Scientist: How does a nanobody grip a patch of helices and loops where charged side chains, histidines and exposed backbone lie among nonpolar surfaces? Any polar group it buries gives up water and needs a partner in return. The target is a ribosomal L7Ae/L30e/S12e/Gadd45 family protein from Lactobacillaceae.

Target sequence: MNNQKYLNLIGIAKRAGKVVTGEAIILNAIRKHHVALLIIASDTGQATTKKFIDKAGSYNVTYHHLITRQQLSDAIGAPRTMIGITDRGFAKKLTEIKNN

Starting nanobody: QVQLVESGGGSVQAGGSLRLSCAASGQTSSIEAMGWFRQAPGKEREGVAALLIKHGITYYADSVKGRFTVSLDNAKNTVYLQMNSLKPEDTALYYCAAVTSIGGYPLRPEAYDYWGQGTQVTVSA

Predicted complex (target, then binder):
């Protein structure tokens, strides 16, 4: 996986208004089927990670669990442990980069 | 490429125990998750237990929770399923599965790319 390409695309998605942040907001967006991809920082605590993977599973939302909190925060421009990608195009491209 | 070989299946009386092993070989350092699945005759393959390797997060089907334990020996690239208090309903062909890029729910078969050939578990009443 090309980490820099992945992080750059997250930044683009953020500037395009296609990112939701905040745990409660992300959970609500998942329930409303507004999240195409859930990104969870790889160094997030086990309980929080499991909670969000379980919720994503219940709503058949794909997740990534690869980049650190520091990497994610730098890409977003604010401290973040997780984000929801709301655009299917960005979600597909991010998954393609991950699988490369 | 990842290859998976299950072992440890067999026949046991209800209430007994078995320990399944799944040895991974090939590019094992890239594996993100491993899981155990089972398929009884005429039924679909269902998730039993799974482990997210990097984080140690485990998943169990409700039907086996408290009776089965999944664990990993990183040095041997081997995942285990300790099955206690076995019931006739646990009779099935048990498969080990692995994936290098997990993105689906860990107890769903669709989340996994690599599969073993399976090991039979038969629990008599």
């Amino acid at each position: 996986m090309n980490n820099q390409k992945y992080l750059n695309l997250i930044g683009i998605a953020k500037r395009a208004g296609k990112v939701v942040t905040g745990e409660a907001i992300i959970l609500n967006a998942i329930r409303k089927h507004h999240v195409a991809l859930l990104i969870i920082a790889s160094d997030t605590g086990q309980a929080t990670t499991k909670k969000f993977i379980d919720k994503a599973g219940s709503y058949n939302v794909t997740y990534h669990h690869l980049i650190t909190r520091q990497q994610l925060s730098d890409a977003i421009g604010a401290p973040r442990t997780m984000i929801g990608i709301t655009d299917r195009g960005f979600a597909k491209k991010l998954t393609e980069i991950k699988n490369n | 490429q990842v290859q998976l070989v299950e072992s440890g299946g067999g026949s046991v009386q209800a209430g007994g125990s078995l320990r399944l092993s799944c040895a991974a070989s090939g590019q094992t350092s890239s594996i993100e998750a491993m899981g155990w699945f089972r398929q009884a005759p005429g039924k679909e393959r269902e998730g039993v237990a799974a482990l997210l390797i990097k984080h140690g997060i485990t998943y169990y089907a409700d039907s086996v929770k408290g009776r089965f334990t999944v664990s990993l020996d990183n040095a041997k690239n081997t995942v285990y399923l300790q099955m206690n208090s076995l019931k006739p309903e646990d009779t099935a062909l048990y498969y080990c599965a692995a994936v290098t890029s997990i993105g689906g729910y860990p107890l769903r078969p669709e989340a996994y790319d690599y599969w073993g050939q399976g090991t039979q578990v038969t629990v008599s009443a």

Colleague: Every structure and binding change here is a computed prediction, not an observation. Numbering runs sequentially along each chain, with no antibody scheme. Initially, the binder's CDR2 meets the target around Gln46, Lys50 and His65, while CDR3 reaches Gly57, Tyr63 and Lys98. Each step is made from, and compared with, the incumbent, the best design so far.

Scientist: What does H55Q/G103F do?

Colleague: Predicted affinity decreases sharply. In CDR2, the binder's His55 hydrogen-bonds to target His65 and the Ser42 backbone, while Gly103 in CDR3 pairs its backbone with that of target Tyr63. The variant cannot be placed reliably, so its contacts are unknown, and neither substitution can be blamed alone.

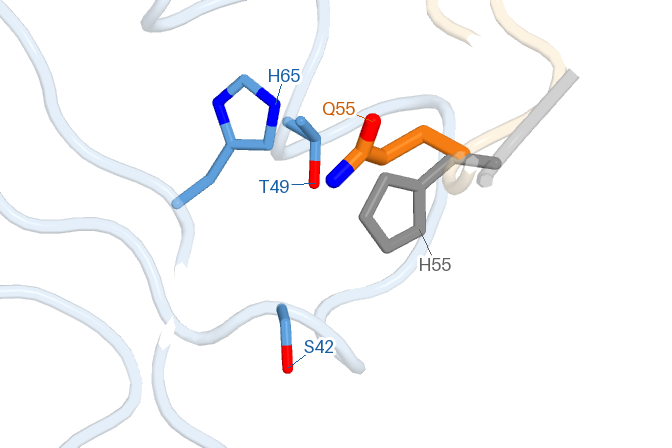
H55Q near target Ser42, Thr49 and His65, with the old side chain gray, the new one orange and target residues blue. Here and below, any dashes link polar atoms that lie close in one sampled model; a bond that most other predictions lack is treated as absent in the text.

Scientist: And Y105I, in CDR3?

Colleague: It is predicted to be strongly deleterious. The binder's Tyr105 lies against target Asp54 and Gly57, and with isoleucine no dependable arrangement emerges. Glycine leaves a flat spot on a helix, which a broad ring probably covers better than a short, branched chain.

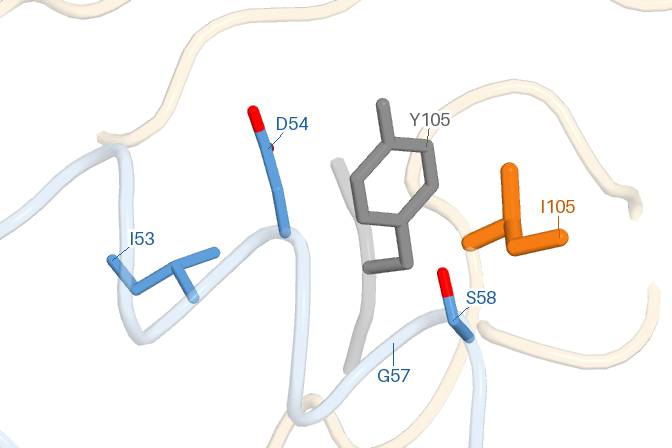
Y105I with target Ile53, Asp54, Gly57 and Ser58.

Scientist: What about S101L/G103S, in the same loop?

Colleague: That is predicted to be neutral, so the starting design stays. Leu101 trades serine's hydrogen bonds to target Lys98 and Asn99 for packing and a backbone bond with Lys98. Ser103 keeps the backbone pairing with target Tyr63, but the binder's His55 loses its hold on target His65. Gains and losses may cancel.

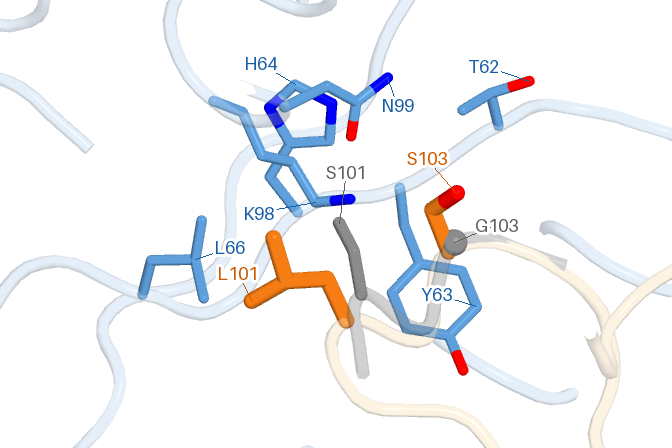
S101L/G103S with target Tyr63, Leu66, Lys98 and Asn99.

Scientist: How does H55Q/I57N fare, in CDR2?

Colleague: The modelled interaction gets much weaker, with no trustworthy complex. The binder's Ile57 rests on target Gln46, Thr49 and Lys50, polar residues whose carbon portions offer a nonpolar surface. Asparagine probably suits that surface poorly, although replacing His55 could also contribute.

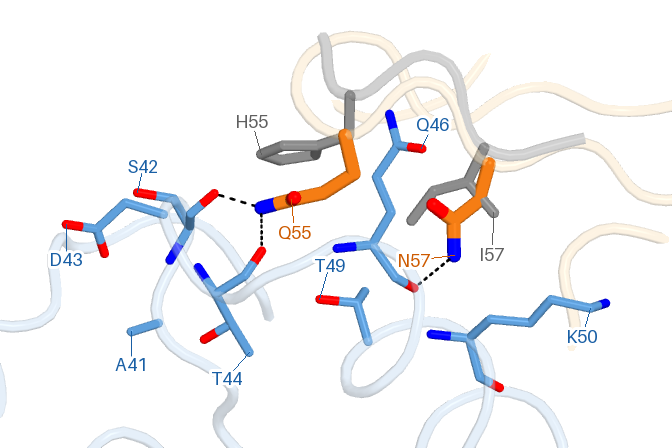
H55Q/I57N with target Ser42, Gln46, Thr49 and Lys50.

Scientist: What happens with E32D, in CDR1?

Colleague: Predicted affinity increases, and this becomes the incumbent. The binder's Glu32 only grazes target Leu66 and Lys98, whereas Asp32 hydrogen-bonds to target His65. The charge is unchanged, so the shorter chain seems to position the carboxylate better. Elsewhere, binder His55 shifts its packing from target Ser42 to Thr49, and binder Ser101 loses its hydrogen bonds.

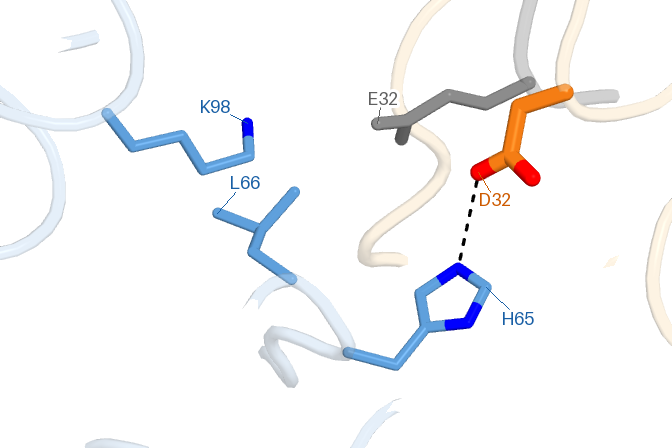
E32D with target His65, Leu66 and Lys98.

Scientist: With Asp32 in place, what does S101T do?

Colleague: It is predicted to be deleterious. The binder's Ser101 now just brushes target Leu66 and Lys98. Threonine, with its extra methyl, settles against Lys98, but binder His55 loses its packing with target Thr49. The local gain may come at the expense of fit elsewhere.

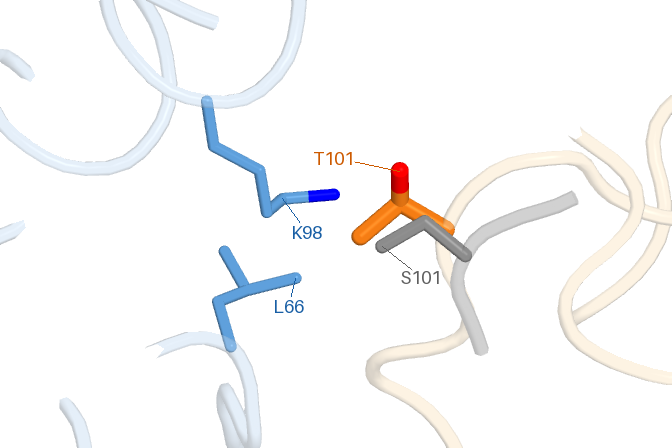
S101T with target Leu66 and Lys98.

Scientist: And D32E/I102F?

Colleague: Predicted affinity falls steeply. In the incumbent, both positions engage target His65, Asp32 through a hydrogen bond and Ile102 through packing. The variant's placement is uncertain. Undoing the favorable aspartate probably costs something, and the bulkier phenylalanine's share cannot be separated.

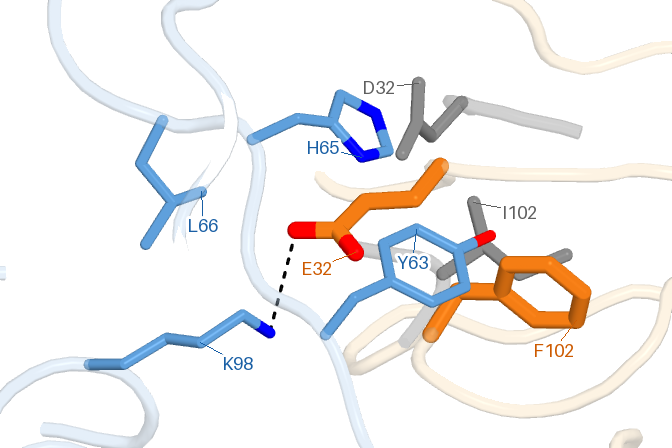
D32E/I102F with target Tyr63, His65, Leu66 and Lys98.

Scientist: What comes of D32H/G104V?

Colleague: The pair is predicted to be highly deleterious, and gives no reliable structure. Histidine removes the carboxylate that bonds to target His65. The binder's Gly104 bonds through its backbone to target Tyr63, and valine might crowd that spot or restrict the loop's shape. Either could be responsible.

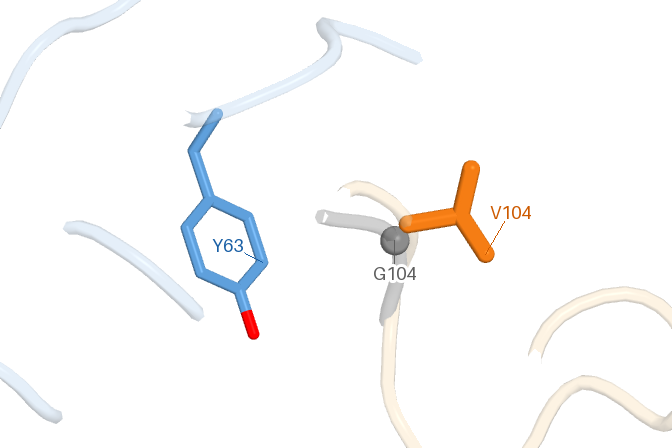
G104V with target Tyr63.

Scientist: How about Y59G/Y105R?

Colleague: The modelled interaction becomes far weaker. Tyr59, in the binder's CDR2, leans on target Lys50 and hydrogen-bonds to Asp54, while binder Tyr105 covers target Gly57. No convincing complex remains to inspect, but glycine has no side chain for those jobs, and flexible arginine may replace a ring poorly.

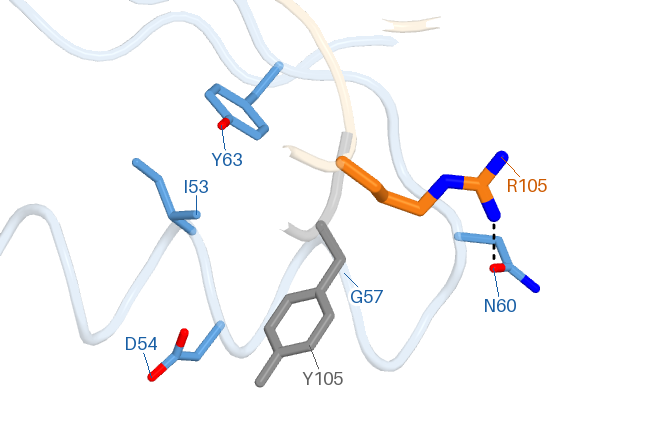
Y105R with target Ile53, Asp54, Gly57, Asn60 and Tyr63.

Scientist: What does I57Q do by itself?

Colleague: Predicted affinity decreases greatly, and the binder has no well-defined placement. This step isolates Ile57, which sits against target Gln46, Thr49 and Lys50. An amide is costly to bury without partners, which would fit both this result and the earlier one involving asparagine.

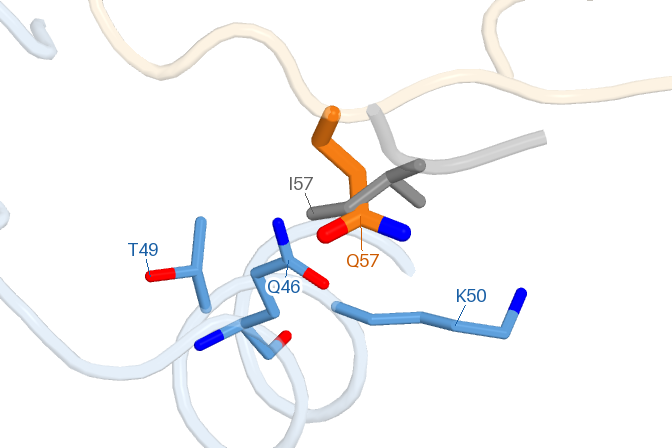
I57Q with target Gln46, Thr49 and Lys50.

Scientist: And I102L?

Colleague: It is predicted to be strongly deleterious. The binder's Ile102 touches target His65, whereas Leu102 lies against target Tyr63. The two are isomers, so branching seems to matter, though the swapped contact hardly explains so large a loss.

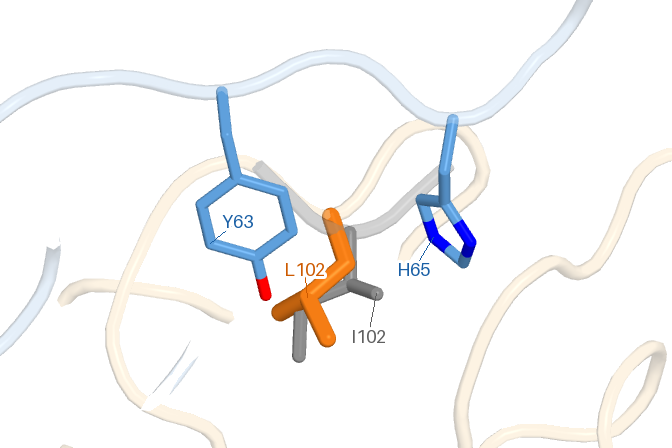
I102L with target Tyr63 and His65.

Scientist: What happens with H55E/S101D?

Colleague: The modelled interaction gets much stronger, and both substitutions join Asp32 in the incumbent. Glu55 keeps the backbone bond to target Gln46, gives up histidine's contacts with Ser42 and Thr49, and hydrogen-bonds to His65. Asp101, like serine, only skims target Leu66 and Lys98, and binder Tyr105 regains contact with target Asp54. A carboxylate is a good acceptor for a histidine NH, and Asp101 may attract the lysine from a distance, but the credit cannot be divided.

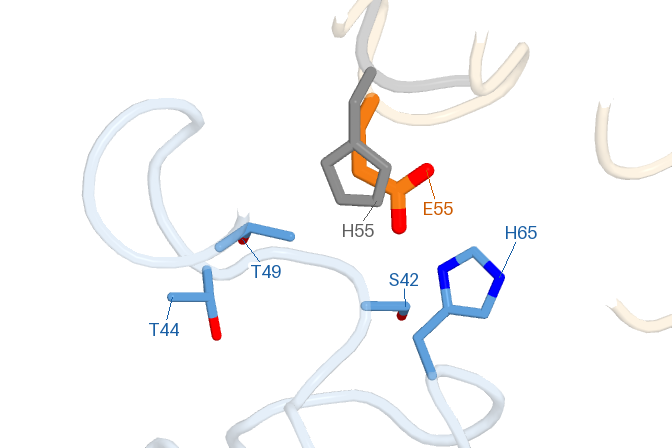
H55E with target Ser42, Thr44, Thr49 and His65.

Scientist: From there, what about G103T?

Colleague: It is predicted to be beneficial and is carried forward. Thr103 preserves glycine's backbone pairing with target Tyr63 and adds packing against that residue, while binder Ile102 loses its own contact there. A small branched side chain apparently fills space without disturbing the pairing.

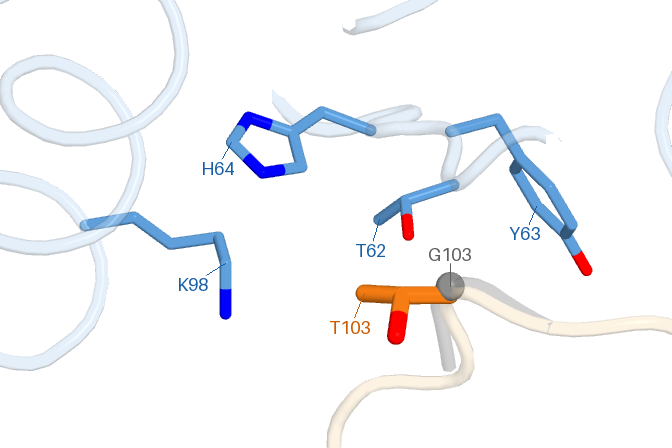
G103T with target Thr62, Tyr63, His64 and Lys98.

Scientist: How does Y105L/R108Q fare?

Colleague: Predicted affinity drops a long way. Leu105 touches target Gly57 and Ser58 but misses Asp54, which tyrosine reaches. Arg108, in CDR3, hydrogen-bonds to target Asn60 and the Gly57 backbone, whereas the shorter glutamine finds no lasting partner. The binder's Asp32 and Thr103 also lose their hold on target His65 and Tyr63, suggesting that the disturbance spreads.

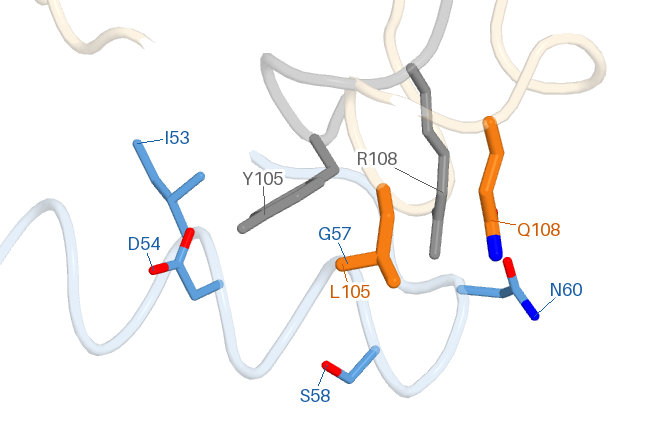
Y105L/R108Q with target Asp54, Gly57, Ser58 and Asn60.

Scientist: And T103Y/Y105Q?

Colleague: The modelled interaction weakens greatly, and the binder shifts. Tyr103 lies against target Asn60 and Thr62 instead of pairing with Tyr63, and Gln105 makes only glancing contact with Gly57 and Ser58. The binder's Asp32 leaves target His65 for a salt bridge with Lys98, and binder Leu52 and Glu55 meet target Ile53. These new contacts apparently fail to compensate.

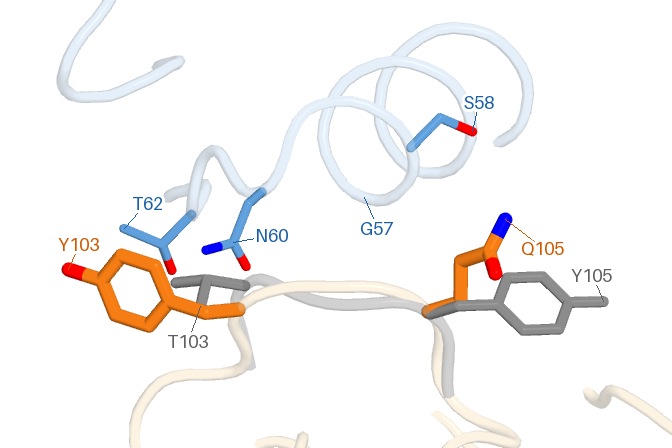
T103Y/Y105Q with target Gly57, Ser58, Asn60 and Thr62, the old binder overlaid on the new pose.

Scientist: What does T58Q do, in CDR2?

Colleague: Predicted affinity is essentially unchanged, so the incumbent keeps threonine. Thr58 bonds through its backbone to target Lys50, which Gln58 scarcely reaches. That bond seems to contribute little.

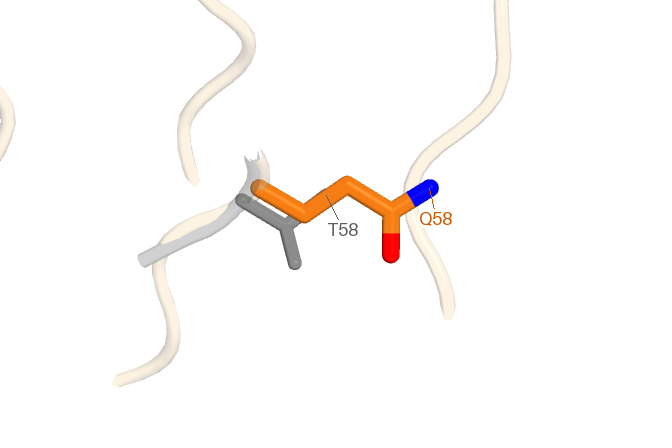
T58Q, with no target residue near enough to be drawn.

Scientist: What about D32N/I57L?

Colleague: This step is predicted to be severely deleterious. Uncharged Asn32 loses aspartate's bond to target His65, and Leu57 keeps contact with target Lys50 but not Gln46 or Thr49. The binder moves, picking up contacts with target Ile53 and the His65 backbone, while its Thr103 parts from target Tyr63. Lost charge, altered branching or both could be the cause.

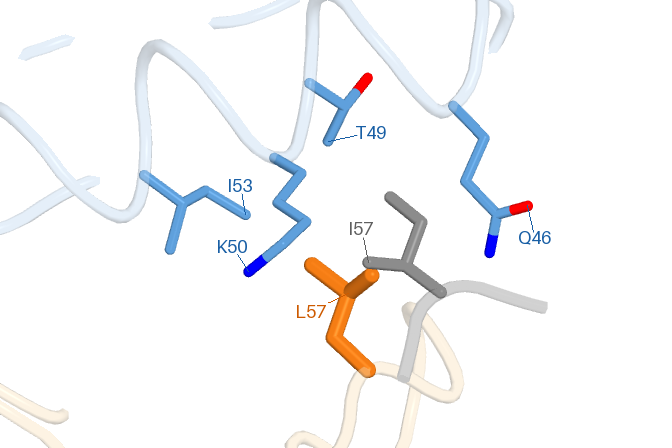
I57L with target Gln46, Thr49, Lys50 and Ile53.

Scientist: Which design comes out best overall?

Colleague: The one carrying E32D/H55E/S101D/G103T, with a confidently modelled interface and predicted affinity far above the start. In this complex, the binder's Asp101 also rests against target Lys98 and forms a salt bridge with it.

Its sequence: QVQLVESGGGSVQAGGSLRLSCAASGQTSSIDAMGWFRQAPGKEREGVAALLIKEGITYYADSVKGRFTVSLDNAKNTVYLQMNSLKPEDTALYYCAAVTDITGYPLRPEAYDYWGQGTQVTVSA

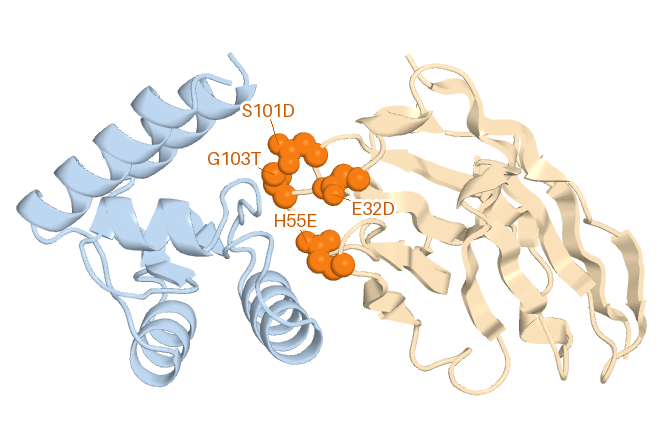
The whole final complex, target pale blue and binder pale orange, with side chains that differ from the start as orange spheres.

Scientist: So what does this target want from a binder?

Colleague: The predictions favor carboxylates facing target His65 and Lys98: the binder's Asp32, Glu55 and Asp101, the last two supported only as a pair. They favor nonpolar Ile57 and aromatic Tyr105 against the target helix, accompanied by the binder's Tyr59, by Pro106 against target Ile53, and by Arg108 donating hydrogen bonds at the helix's end. Beside target Tyr63, they favor compact Thr103 and Gly104, which maintain the backbone bonds.

They disfavor an amide at binder position 57, giving up the ring at 105, and even leucine for Ile102. Aromatic rings at 103 and replacements for Asp32 also look unfavorable, though that evidence comes largely from paired substitutions. Chemical similarity is a poor guide here, since one methylene or one moved branch can change the predicted affinity.